Scientist: The target is a type II toxin-antitoxin system RelE/ParE family toxin from Bacteroidota.

Target sequence: MEKVVKKVIYSSKFFNDLQTIYLYGYEALGSTIADIFQEKILHLTYGLSYQSYLYPECRHLATKTQIYRNIILDDYLIIYRIKSTKIKVLRVLHGSRKIKTIKAVKKIKTK

Starting nanobody, numbered sequentially: QVQLQESGGGLVQPGGSLRLSCAASGTIVSLTTMGWYRQAPGKERELVASILPGGGEAYAESVEGRFTISRDNVKNTLYLQMNSLKPEDTAMYYCRDEDSRSWGQGTQVTVSS

Structure prediction before any mutation:
């Protein structure tokens, strides 16, 4: 159980990913299912403010302090980083994406 | 039935400040997840900030450090304090009750030199 409530910050790349996923779901399954899935992703990220250590380390982004973690939702990885007062939600990627793409998540600048 | 009414938008110079308000009925803002979204011309509606019942806050990176979400439980009202406004913040701003998926009508914010 976390002792400190942290602010959640969404990267611009995360919003681009989310839009891509929404459009795919809309074309394949319609707006109702696409809306529900997008809302489920956002709902899970809202909870990171007080349960960020609940989810496992992102195995392709291993660090000594295990600060890169992911929520697994169906075939997608919601990748985030833990800092002392902030959680940064970095990407939401299909789990079949190349390891190189997942490892590039470390290049997303944060302060 | 949830009803949300935004106010506080307007024309402001770059670097200025505005506080948006969202008066709610049919829901209790302290017991639901509430959010502010914005939509600029030609763009999709995007999440700006949200606040959970437990007080956890979330922000888009583009507004972090400049915008603050808050609520007044006595007035049942959600707020968005917007400081250091930029032309890029120009948009229609919407209040949303995330649990009921209800939207307000929006309030226009225009940042122009």

Colleague: All structures and binding outcomes here are computational predictions, and none has been measured.

Scientist: Any binding benefit from L52→T/G54→R/E98→L?

Colleague: Yes, a predicted benefit. The starting nanobody has no reliable binding pose, whereas here CDR2's R54 lies against target Y50, T52 grazes target Y46, and CDR3's L98 rests on that same ring. Covering these tyrosines may help, though no single change can be credited. This candidate becomes the parent sequence.

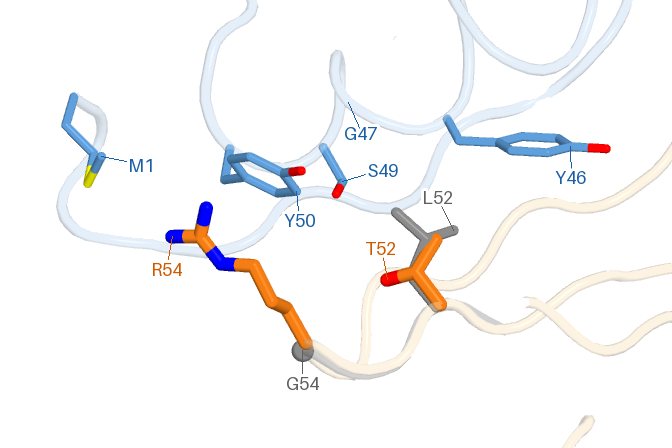
L52→T and G54→R near target Y46 and Y50, with old side chains gray, new ones orange and target residues blue. Here and below, any dashes link polar atoms that lie close in one sampled model; the text goes by what most predictions agree on, which may be fewer bonds.

Scientist: Would S100→T hurt the binder's grip?

Colleague: No, predicted binding holds steady. Neither side chain at this CDR3 position makes lasting contact with the target, so S100 stays.

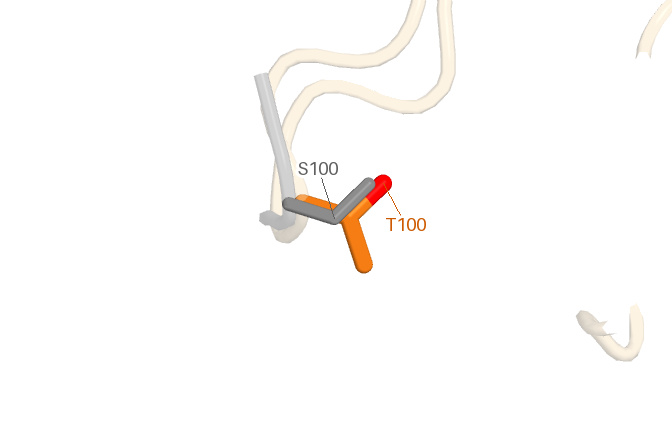
S100→T, with no target residue close enough to draw.

Scientist: Is binding enhanced by L31→K?

Colleague: Yes, greatly, in the prediction. Neither leucine nor lysine at this CDR1 position touches the target consistently, so contacts don't explain the gain. K31 joins the parent sequence.

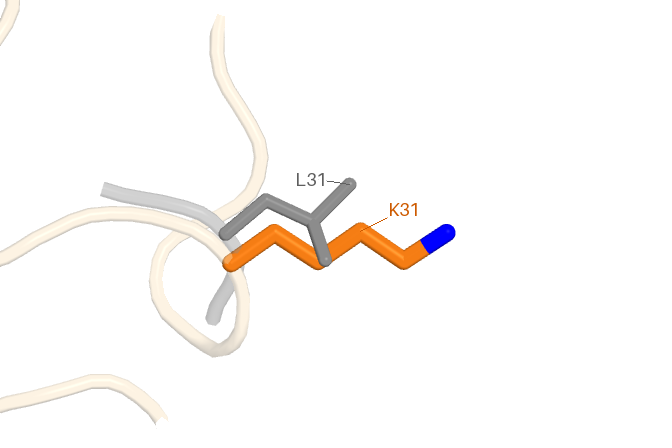
L31→K, with no target residue within drawing range.

Scientist: What's G56→Q/L98→V/R101→D likely to do?

Colleague: Likely diminish binding sharply, and no dependable pose remains. In the parent sequence, G56 brushes target V5 and S49, L98 covers target Y46, and R101 forms a salt bridge with target E39. Aspartate could repel that glutamate, but the other changes may also contribute.

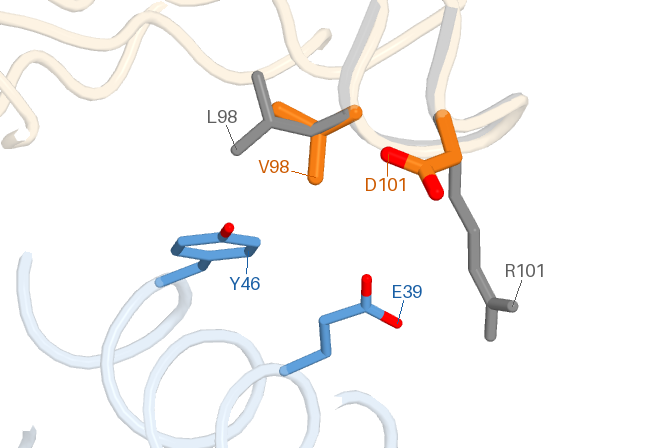
R101→D and L98→V overlaid on the parent pose, near target E39 and Y46.

Scientist: Is T32→N/T33→V/L98→E expected to be affinity-enhancing or affinity-reducing?

Colleague: Expected to be enhancing. CDR1 position 32 still has no stable contact, V33 sits against target Y46 as threonine did, and the restored E98 only skims that ring. Valine replaces a hydroxyl with a methyl, which may suit the aromatic surface, and leucine at 98 appears dispensable. All three carry forward.

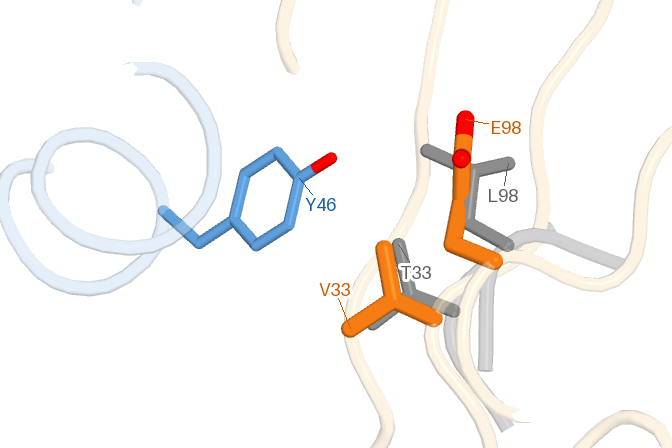
L98→E and T33→V beside target Y46.

Scientist: Any benefit from Y59→I?

Colleague: None. It's a predicted liability. CDR2 position 59 keeps its backbone hydrogen bonds to target strand residues V8 and Y10, but its side chain trades target I9 for K7. The binder's E61 also loses its hydrogen bond to target S12. Tyrosine may seat this stretch better.

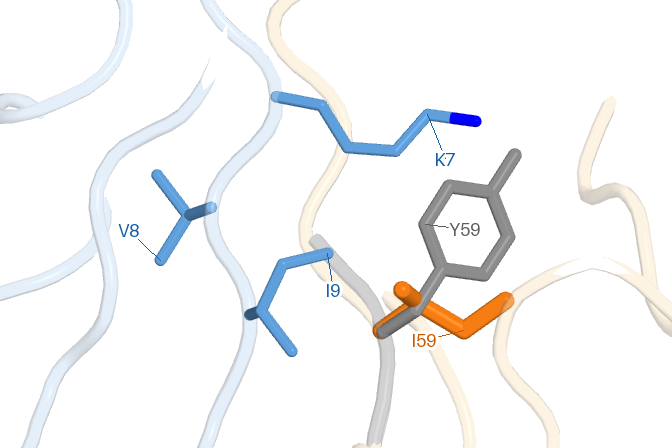
Y59→I beside target K7, V8 and I9.

Scientist: Would E57→W hurt the grip?

Colleague: Yes, it's predicted to weaken binding severely. The backbone bond to target V8 survives, and binder Y59, E61 and E64 gain contacts with target K7 or I9, but E61 again loses its bond to target S12. The bulky ring may shift the strand pairing unfavorably despite those additions.

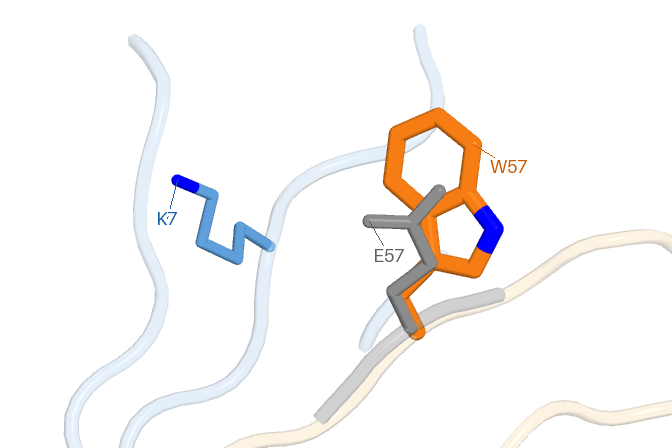
E57→W near target K7.

Scientist: Is binding enhanced by N32→T?

Colleague: No, it's essentially unaltered in the model. Neither residue engages the target steadily, and the reversal suggests that the earlier gain came from position 33, 98 or both. N32 stays.

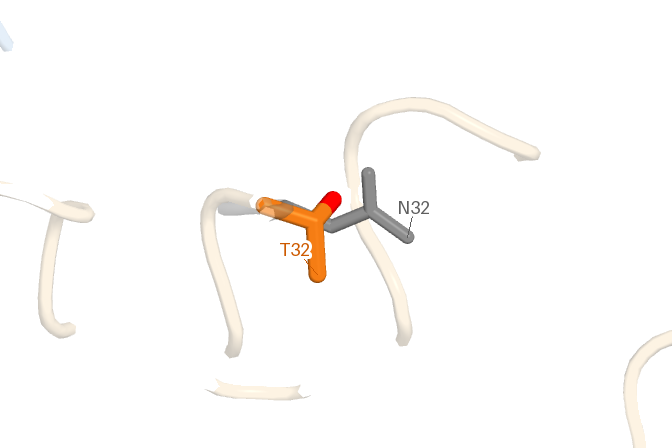
N32→T, with no target residue near enough to show.

Scientist: What's A58→Y likely to do?

Colleague: Likely diminish binding drastically, leaving the pose unresolved. CDR2's A58 nestles against target V8 and Y10, where there is probably room for a methyl group but not an aromatic ring.

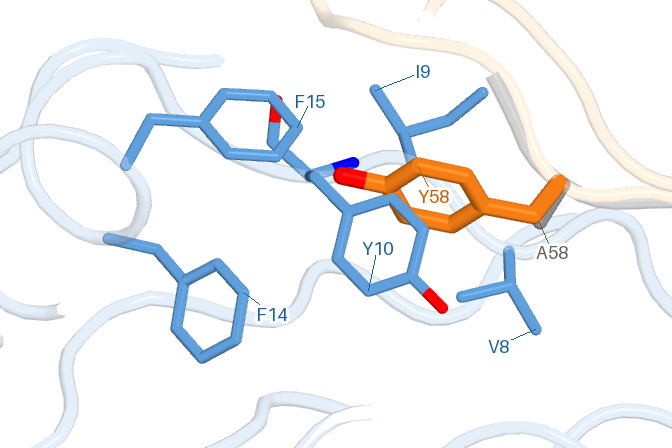
A58→Y overlaid on the parent pose, near target V8, Y10, F14 and F15.

Scientist: Is G56→I/Y59→G/R96→S expected to raise or reduce affinity?

Colleague: Expected to reduce it greatly, with no credible pose. The changes add bulk near target V5 and S49, remove the ring lying on target I9, and take away CDR3 R96's salt bridge to target E39. Glycine also tends to destabilize strands. Any of these could matter.

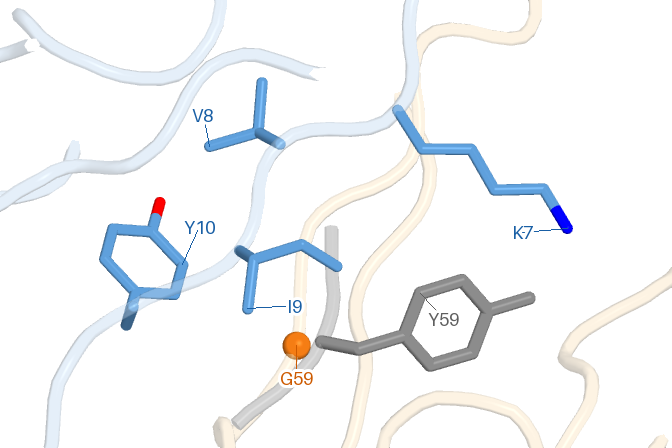
Y59→G overlaid on the parent pose, beside target K7 through Y10.

Scientist: Any benefit from T52→I/G56→Y/R101→Y?

Colleague: None. It's a major predicted liability, and the pose becomes uncertain. In the parent sequence, T52 now rests against target Y46, and G56 lies near target V5 and S49. Larger residues might crowd both spots, while tyrosine cannot replace R101's charge pairing with target E39.

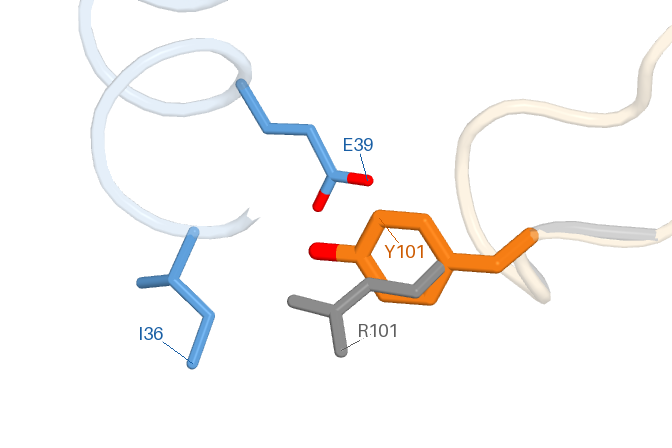
R101→Y overlaid on the parent pose, near target I36 and E39.

Scientist: Would Y59→E/R96→G/D99→R hurt the grip?

Colleague: Yes, modelled binding weakens. E59 keeps the backbone bonds and target I9 contact while adding a salt bridge to target K7. Binder E57 also reaches that lysine, and E98 hydrogen-bonds to target H43. However, G96 gives up target E39 and T52 loses target Y46, which may outweigh those gains. Position 99 has no steady partner either way.

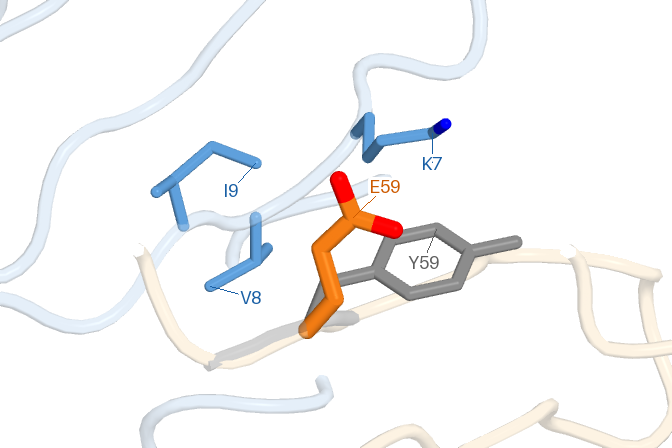
Y59→E beside target K7, V8 and I9.

Scientist: Is binding enhanced by S50→I/A58→H/R101→N?

Colleague: No, the prediction is greatly diminished binding without a trustworthy pose. S50 only grazes target Y46 and A58 fits against target V8 and Y10, so enlarging them may cause crowding. Asparagine also removes a charge facing target E39. Their effects can't be separated.

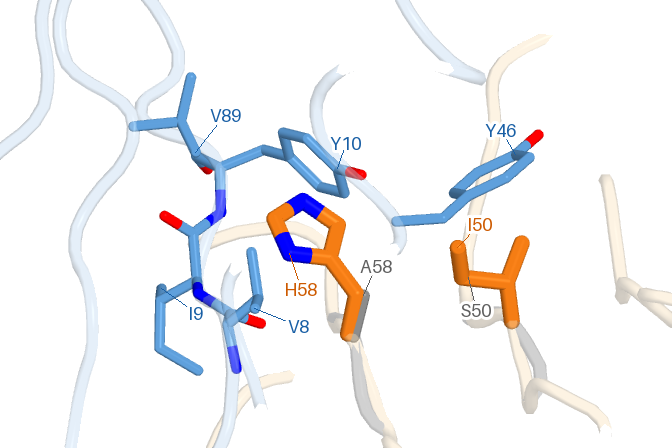
A58→H and S50→I overlaid on the parent pose, near target V8, Y10 and Y46.

Scientist: What's V33→P/Y59→D/D99→E likely to do?

Colleague: Likely diminish binding substantially. P33 still meets target Y46, and position 99 still lacks a stable contact. D59 retains the backbone bonds and forms a salt bridge with target K7, but leaves target I9. That lost hydrophobic contact, or proline's constraint on CDR1, could be responsible.

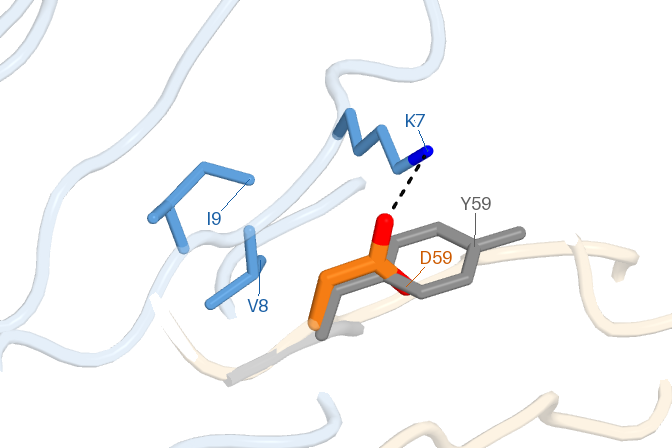
Y59→D beside target K7, V8 and I9.

Scientist: Is T52→S/R54→Y/G56→I expected to be enhancing or reducing?

Colleague: Expected to be strongly reducing, with no settled pose. It alters the residues lying on target Y46 and Y50 and replaces G56. Every candidate replacing that glycine loses its pose, hinting at tight space or a special backbone shape, though each carries other changes.

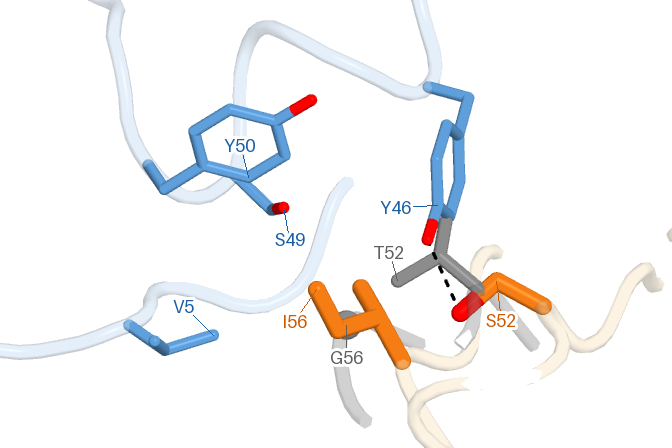
G56→I and T52→S near target V5, Y46, S49 and Y50.

Scientist: Any benefit from R54→T/E57→Y/A58→T?

Colleague: None. The predicted loss is large, and no convincing pose emerges. Threonine shortens the side chain reaching target Y50, while the other changes add bulk where E57 and A58 meet the target strand. That echoes the single changes at 57 and 58, without isolating a cause.

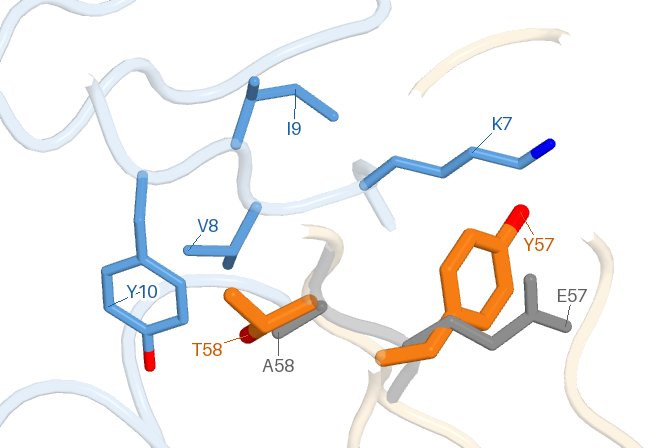
E57→Y and A58→T overlaid on the parent pose, beside target K7 through Y10.

Scientist: Which design comes out best overall?

Colleague: The parent sequence carrying L31→K/T32→N/T33→V/L52→T/G54→R. It's predicted to bind far better than the start, with moderate confidence in the interface.

Its sequence: QVQLQESGGGLVQPGGSLRLSCAASGTIVSKNVMGWYRQAPGKERELVASITPRGGEAYAESVEGRFTISRDNVKNTLYLQMNSLKPEDTAMYYCRDEDSRSWGQGTQVTVSS

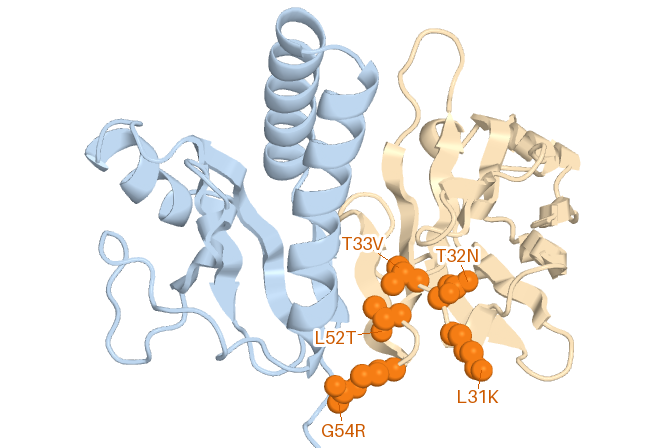
The final complex, with the target pale blue, the binder pale orange and side chains differing from the start as orange spheres.

Scientist: What does this target want from a binder?

Colleague: The predictions favor backbone pairing of binder 57, 59 and 61 with target V8 and Y10, with glutamate at 57, small alanine at 58 and tyrosine at 59 covering target I9. In the framework, E61 bonds to target S12 and K88, E64 pairs with target K86, and L47 and A60 cover target F15.

Along the target's helical surface, they favor compact V33 and T52 against Y46, long R54 against Y50, and positive R96 and R101 facing E39, although none is tested alone. Lysine is strongly preferred to leucine at binder 31, for reasons the contacts don't reveal.

They disfavor bulk at binder 57, 58 and probably 56, and trading Y59 for contacts with target K7.